Student: The target is RNA polymerase subunit sigma-24 from Eubacteriales: MNDLPNAEEIYLRYITEYDDRDLEALLYAYRDGLYLFLLSYVKNEEDAEELMVDTFAKLAVDKPDFEKRRNGSFKSWLYAIARNNALMHIRRHKMDPVPLYEEMVSDADTPVSALLEDEQNKILYKALSRLKADYRRPLILLYIEGLTHEEIARAMGLRLRQVYNLTDRGKKALKKILEGMGIDDAVY

The starting binder is a minibinder: MSEEQRRERTARFLDSVKERARANGEIFPDDLDDLPPEQRAELDRRVEAYLPAFNRLYDLWKGRRR

Folding the sequences together gives this model.
């Protein structure tokens, strides 16, 4: 998943000068990572695609102010907006709390692997998809999307201590899943 | 895109406007016709801008990986 070192400057220029090429650059930099993260909230790829695009469409229409001291890094701020979109979508559609036996794990093996170029990341994402959501979502942000614990806290509206607790517990559960898949005790 | 998809996407945008206003402690009227005329006109402009923006960005998402 890409990170755009000057994403904040590009966004601040966009909301001042309205050059669509700046918004497009942000879309291209973050679309794959946002899509994979949103799949941890919704049951199907079409919904995740629409929520990802909706995130940028709202930026285009509303042009919300961004300030690093208030909002954290641009990346964490963007992921927070996307998460909020997913939560509103879930509330609106009364998402079934019994997911279809996590069938998304099987679907994630095929179309998601086209978005992940590193073979270790493909295996890791498959293992992460078997975790419960409370562990899965912060660990996707940590290992796949490359957010720091502080950025995860802002993106998910959690206290930093909660993020450390969730990721520590999540790593233990992930290790057991990897062992069950026959993956040795190597680095991820 | 079907008319049904257009209506659903527009409704989703309106819901997000209402949710954000209420999260900020604002009283957002249940009937949009109760908004002051200038506020209603601004909302209408945002709603009309949303769908073209969505469609353009969706096409870019689908096309870039090709």
């Amino acid at each position: 998943m890409n990170d755009l070192p000057n994403a904040e400057e590009i966004y601040l220029r966009y909301i001042t000068e309205y050059d669509d090429r700046d918004l497009e650059a942000l879309l291209y930099a973050y679309r794959d990572g946002l899509y994979l993260f949103l799949l941890s909230y919704v049951k199907n790829e079409e919904d995740a695609e629409e929520l990802m695009v909706d995130t940028f469409a709202k930026l285009a229409v509303d042009k919300p102010d961004f300030e690093k001291r208030r909002n954290g890094s641009f990346k964490s701020w963007l992921y927070a907006i996307a998460r909020n979109n997913a939560l509103m979508h879930i509330r609106r559609h009364k998402m079934d709390p019994v997911p279809l036996y996590e069938e998304m794990v099987s679907d994630a093996d095929t179309p998601v692997s086209a978005l992940l170029e590193d073979e270790q990341n493909k295996i890791l994402y498959k293992a992460l998809s078997r975790l419960k959501a409370d562990y899965r979502r912060p660990l996707i942000l940590l290992y796949i999307e490359g957010l720091t614990h502080e950025e995860i806290a802002r993106a998910m509206g959690l206290r930093l201590r909660q993020v450390y607790n969730l990721t520590d517990r999540g790593k233990k559960a992930l290790k057991k899943i990897l062992e069950g898949m026959g993956i040795d005790d190597a680095v991820y | 895109m079907s008319e049904e998809q257009r209506r659903e996407r527009t409704a989703r945008f309106l819901d997000s406007v209402k949710e954000r206003a209420r999260a900020n402690g604002e009283i957002f009227p249940d009937d949009l016709d109760d908004l002051p005329p200038e506020q209603r006109a601004e909302l209408d402009r945002r709603v009309e801008a949303y769908l073209p923006a969505f469609n353009r960005l969706y096409d870019l998402w689908k096309g870039r990986r090709r």

All structures and binding effects here come from computation, not measurement.

What does the binder mutation K18A do in the first trial?

Tutor: Predicted affinity increases, and this design becomes the baseline. Neither lysine nor alanine at this spot in the first helix touches the target steadily, so contacts don't explain the gain. Alanine favors helices, which may help the fold.

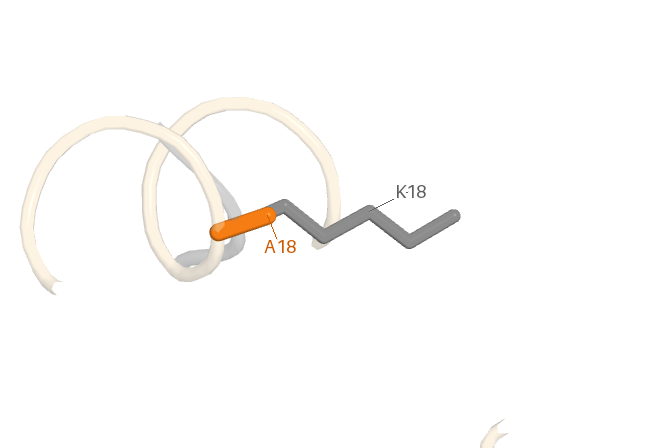
K18A, with the old side chain in gray and the new in orange; target residues, blue in these close-ups, are too distant to be drawn. Dashes in these pictures mark polar contacts in a single prediction; the text goes by what most predictions agree on, which may be fewer bonds.

Student: What about E19Y, Y50F and L57K together?

Tutor: Predicted affinity decreases sharply, so the baseline stays. In the baseline's first helix, Glu19 pairs with target Arg91. In its second, Tyr50 hydrogen-bonds to target Asp54, and Leu57 nestles against target Leu23, Phe56 and Ala57. The mutant cannot be placed reliably on the target. Lysine in a greasy patch is a plausible cause, but a charge and a hydroxyl disappear too.

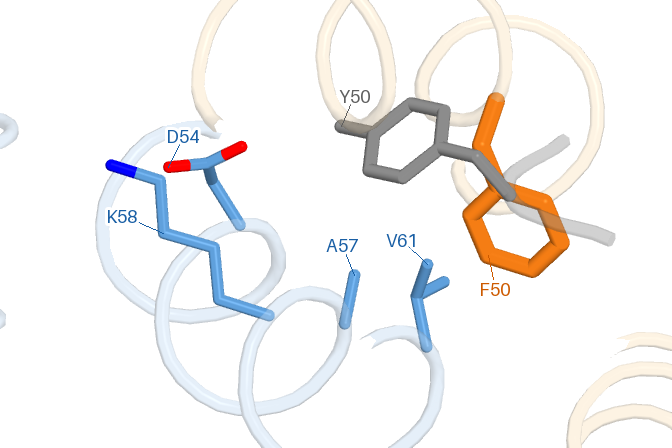
Y50F beside target Asp54, Ala57, Lys58 and Val61.

Student: And R65H, in the binder's tail?

Tutor: It ranks higher and joins the baseline. Arg65 forms a salt bridge with target Glu49, whereas histidine rests against target Leu115. Binder Ser16 also gains contact with target Lys58. A less charged tail may settle more comfortably, though that is an inference.

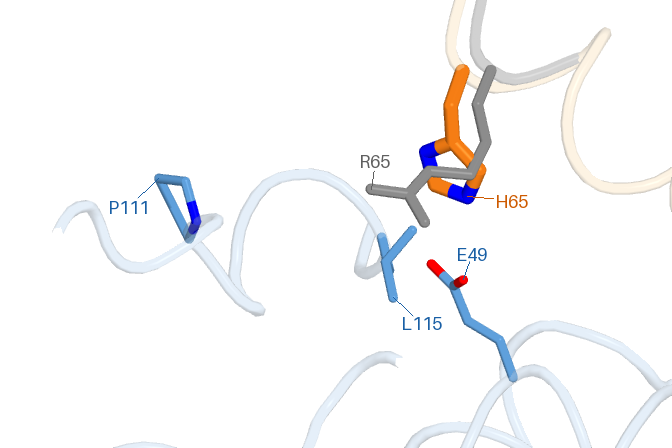
R65H with target Glu49, Pro111 and Leu115.

Student: How do E3P, L14V and R46Q fare?

Tutor: The predicted effect is strongly negative, and the set is dropped. Arg46, in the second helix, lies against target Val61 and pairs with Asp62; glutamine here does neither. Positions 3 and 14 have no steady target contact, but proline and valine could disturb the first helix, where Glu8 and Arg9 lose their salt bridges to target Arg92 and Glu50. No single mutation can be blamed.

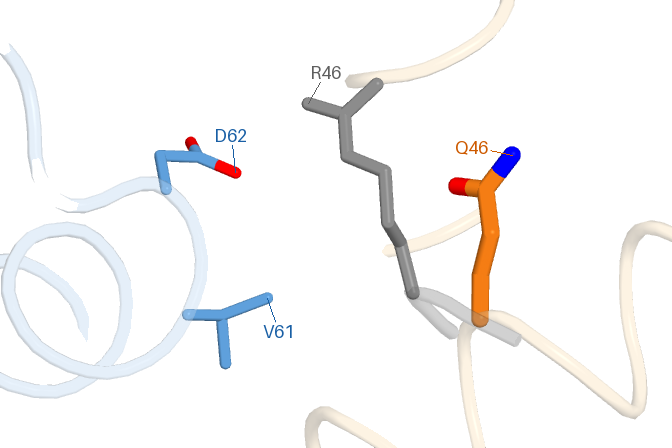
R46Q near target Val61 and Asp62.

Student: What if R46Q comes with F13Y and I27P?

Tutor: Predicted affinity increases, and all three enter the baseline. In the first helix, Tyr13 keeps phenylalanine's packing against target Lys58 and Val61 and adds a hydrogen bond to Asp62. Binder Gln46 gives up the salt bridge to that aspartate but still touches target Val61. Loop position 27 makes no steady contact either way. The new hydroxyl may compensate for the lost charge, although the credit belongs to the group.

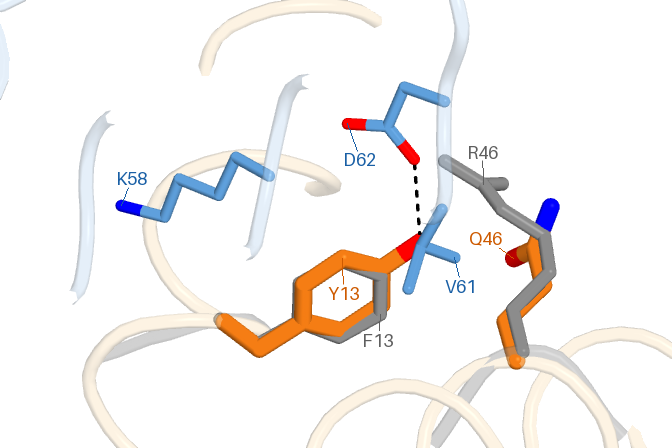
F13Y and R46Q with target Lys58, Val61 and Asp62.

Student: What happens with F54L, Y58F and R66Q?

Tutor: That combination ranks lower and is set aside. In the second helix, Phe54 spans target Glu50, Val53, Asp54 and Ala57, while the smaller leucine no longer reaches Glu50. Binder Phe58 keeps tyrosine's contact with target Val53 and also touches Glu49 and Glu50. Tail position 66 stays clear of the target. Losing the broad ring at 54 may be costly, but this trial doesn't isolate it.

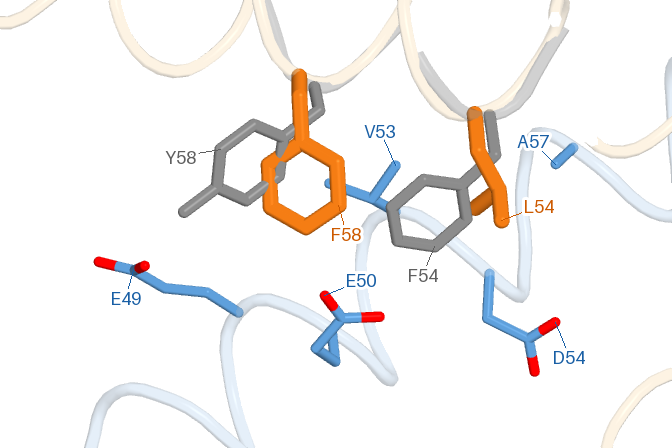
F54L and Y58F against target Glu49, Glu50, Val53, Asp54 and Ala57.

Student: What does E19V do alone?

Tutor: Predicted affinity is essentially unchanged, so Glu19 stays. Valine preserves the packing on target Met88 but cannot pair with Arg91. That salt bridge seems dispensable, perhaps because water competes for exposed charges.

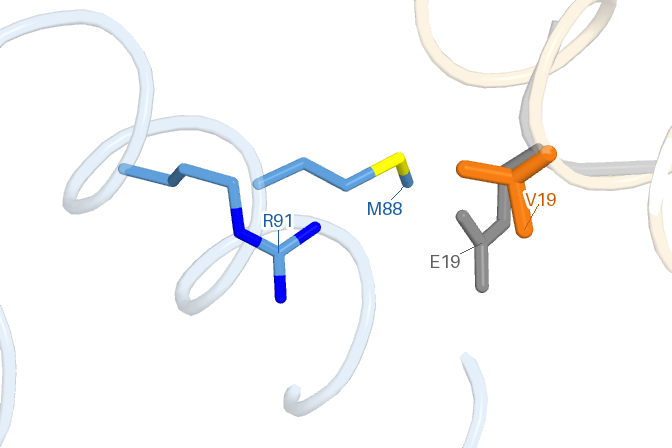
E19V beside target Met88 and Arg91.

Student: And Y58F by itself?

Tutor: It ranks level with the baseline, which keeps Tyr58. Either ring sits against target Val53, so the hydroxyl appears unnecessary. This points toward F54L, R66Q or the combination as the cause of the earlier decrease.

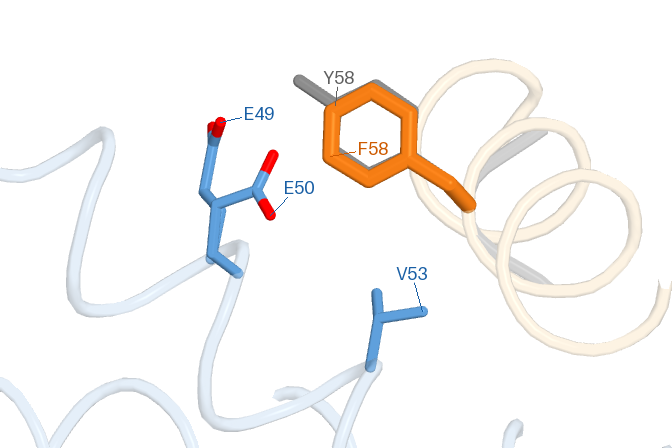
Y58F near target Glu49, Glu50 and Val53.

Student: How about A11D, in the first helix?

Tutor: The predicted effect is neutral, and it isn't adopted. Alanine lies against target Arg92, while aspartate only grazes it. Placing an opposite charge nearby doesn't guarantee a salt bridge, since the groups must also line up.

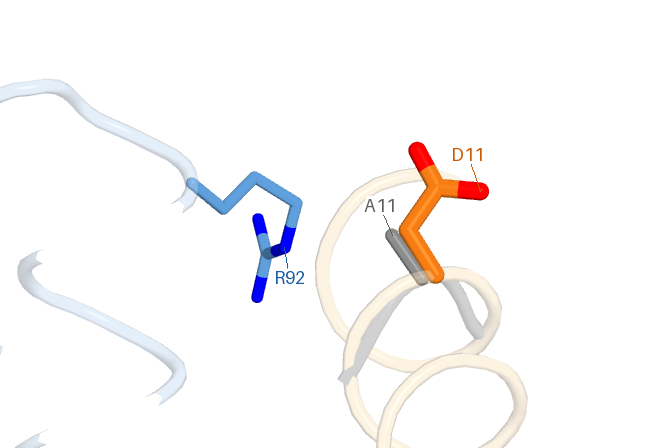
A11D next to target Arg92.

Student: What comes of R12K, its neighbor?

Tutor: Predicted affinity decreases greatly, so Arg12 remains. The arginine packs against target Glu50 and Asp54, forms a salt bridge with Glu50 and has a backbone hydrogen bond involving target Lys58. Lysine loses these and just leans on target Arg92. Binder Tyr13 also slips away from target Val61 and Asp62. Charge alone is evidently insufficient; arginine's reach and flat, branched tip may hold this helix in position.

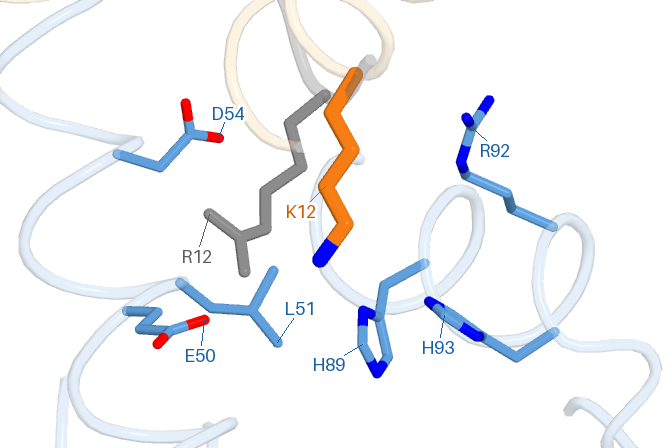
R12K among target Glu50, Leu51, Asp54, His89, Arg92 and His93.

Student: What about L57Y, K62R and H65E?

Tutor: The ranking hardly moves, and the baseline stands. Binder Tyr57 keeps leucine's contacts with target Leu23 and Phe56, trading Ala57 for Glu24 and Leu27. Near the end of the second helix, Arg62 loses lysine's salt bridge to target Glu49. Position 65 has no steady contact either way, even as histidine in this baseline. The patch around binder position 57 seems to accept a ring, though opposing effects could cancel.

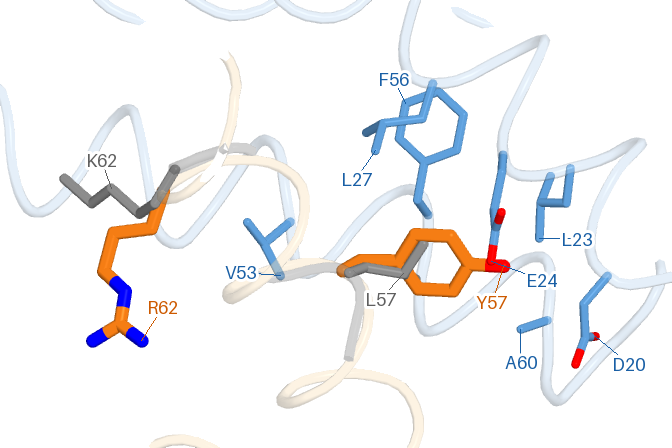
L57Y and K62R, with target residues including Leu23, Glu24, Leu27 and Phe56.

Student: And D15A, in the first helix?

Tutor: There is no clear change in predicted affinity, so Asp15 is kept. Its salt bridge with target Arg92 gives way to simple packing by alanine. Either that pairing contributes little, or the packing and alanine's preference for helices offset it.

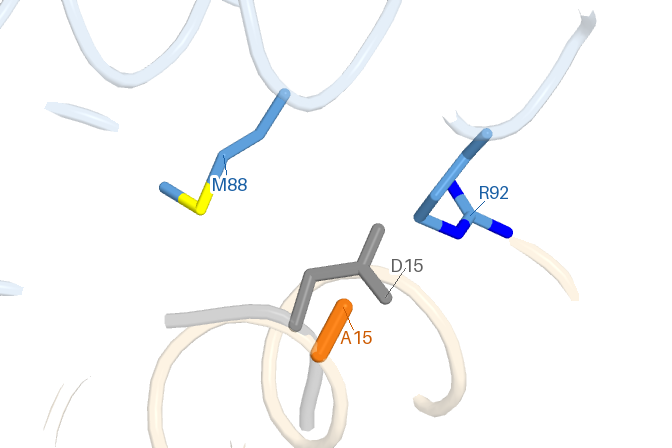
D15A near target Met88 and Arg92.

Student: How does Y58V compare?

Tutor: It ranks lower, and the baseline retains tyrosine. Valine still touches target Val53, so the contacts alone say little about why. Since phenylalanine is tolerated, a ring may cover this surface better, or valine may suit the helix less well.

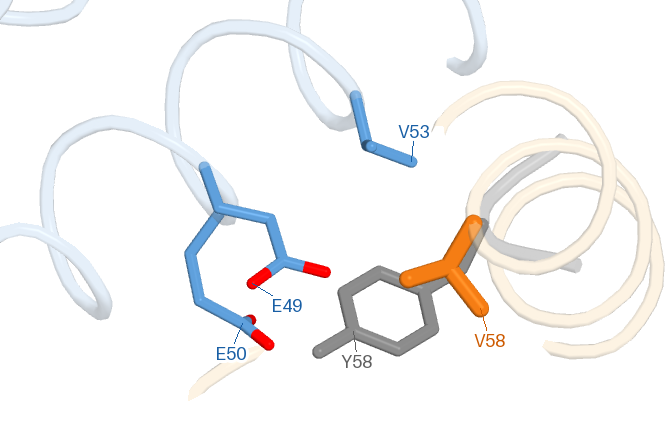
Y58V beside target Glu49, Glu50 and Val53.

Student: What do R9L, R20K and R56A do together?

Tutor: The predicted effect is negative, and none is carried forward. In the first helix, Arg9 pairs with target Glu50 and Arg20 with target Asp62. In the second, Arg56 pairs with target Asp20. None of the replacements holds a steady contact. Weaker charge matching with these acidic residues probably matters, but the individual costs are unknown.

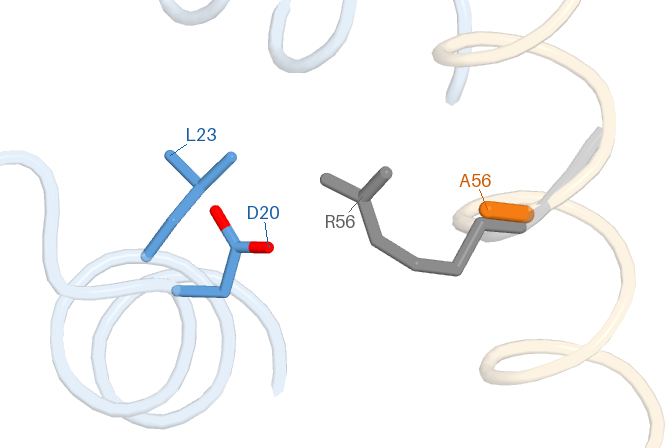
R56A near target Asp20 and Leu23.

Student: What if R20K is the only mutation?

Tutor: Predicted affinity holds steady, and Arg20 stays. This time lysine keeps the salt bridge to target Asp62. Unlike position 12, this site accepts either positive side chain, so R20K alone doesn't account for the preceding decrease.

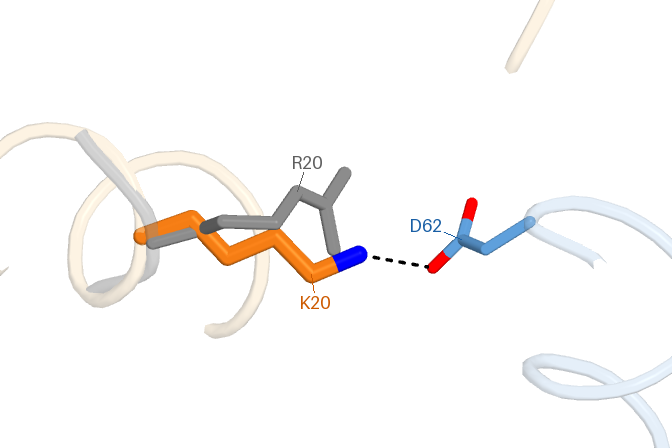
R20K with target Asp62.

Student: What about E8F, early in the first helix?

Tutor: It ranks about the same, leaving the baseline as it is. Glutamate pairs with target Arg92 and hydrogen-bonds to His93, whereas phenylalanine finds no steady partner. Those polar contacts apparently add little overall.

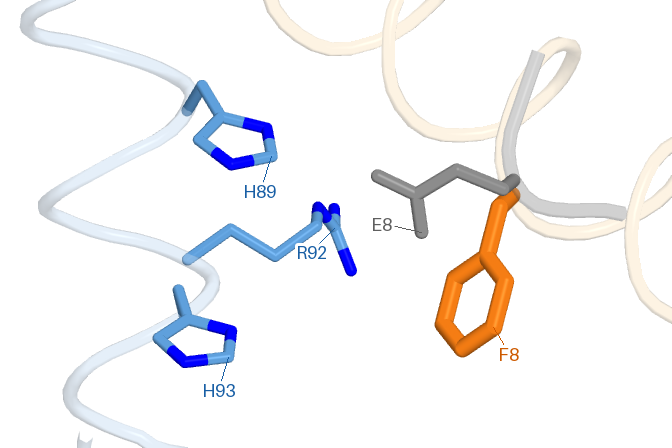
E8F near target His89, Arg92 and His93.

Student: And E8Y?

Tutor: Again the predicted effect is neutral, and Glu8 remains. Tyrosine exchanges glutamate's partners for a hydrogen bond to target Asp47 and packing on Glu50. New contacts need not bring a net gain.

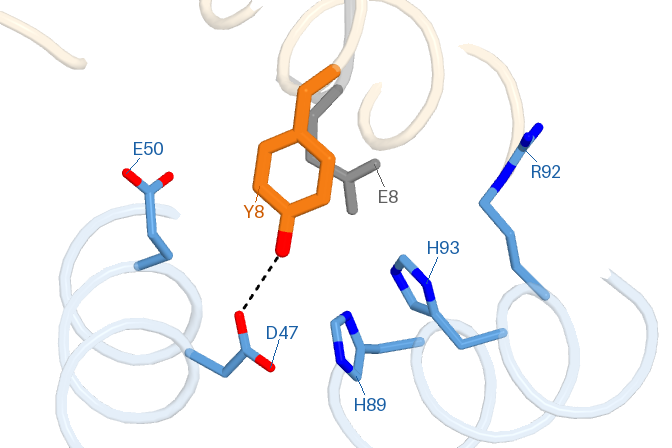
E8Y with target Asp47, Glu50, His89, Arg92 and His93.

Student: What does E8L give?

Tutor: Predicted affinity stays much the same, so it isn't taken up. Leucine merely brushes target His93 and has no charge to pair with Arg92. With acidic, aromatic and aliphatic side chains all ranking alike, position 8 looks permissive.

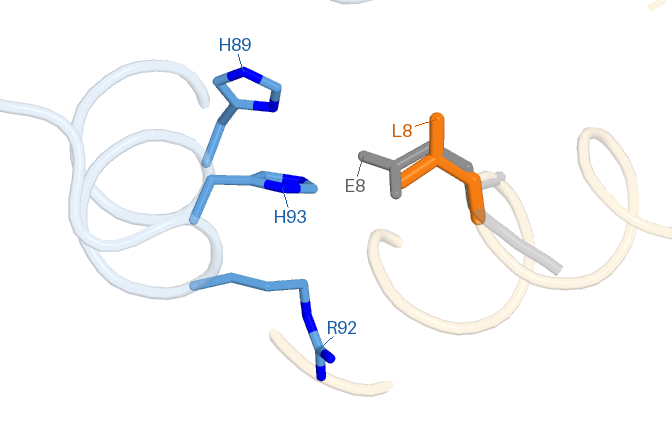
E8L beside target His89, Arg92 and His93.

Student: Which design is best overall?

Tutor: The baseline carrying F13Y, K18A, I27P, R46Q and R65H. It ranks far higher than the start, and its interface is predicted with confidence.

Its sequence is: MSEEQRRERTARYLDSVAERARANGEPFPDDLDDLPPEQRAELDRQVEAYLPAFNRLYDLWKGRHR

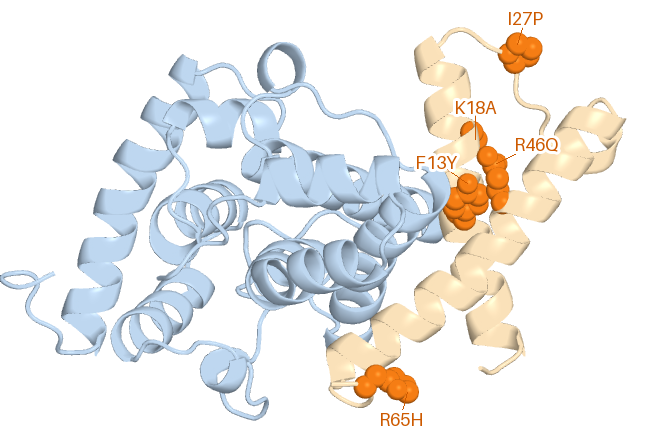
The whole final complex, with the target in pale blue, the binder in pale orange and the side chains that differ from the start as orange spheres.

Student: So what does this target want from a binder?

Tutor: The predictions favor two helices that combine hydrophobic packing with well-placed positive charges. On the first, the clearest preference is for Arg12 against target Glu50 and Asp54. Tyr13 suits target Lys58, Val61 and Asp62, though it arrives as part of a group. Position 20 can meet target Asp62 with arginine or lysine.

On the second helix, the predictions favor an aromatic ring at 58 over target Val53. The best design also keeps Phe54 across target Val53 and Ala57, and Leu57 against target Leu23 and Phe56, where tyrosine seems acceptable too. Binder Tyr50 hydrogen-bonds to target Asp54. Leu60 covers target Leu27 and Trp61 covers target Tyr35 and Met52, but neither is varied.

Binder positions 8, 11, 15 and 19 tolerate the single mutations tried, while alanine at 18 and histidine at 65 are favored for less obvious reasons. The predictions argue against lysine at 12 and valine at 58. With less certainty, because these come in groups, they discourage lysine at 57, a smaller side chain at 54, proline or valine at 3 and 14 respectively, and stripping the arginines at 9 and 56 from their acidic partners.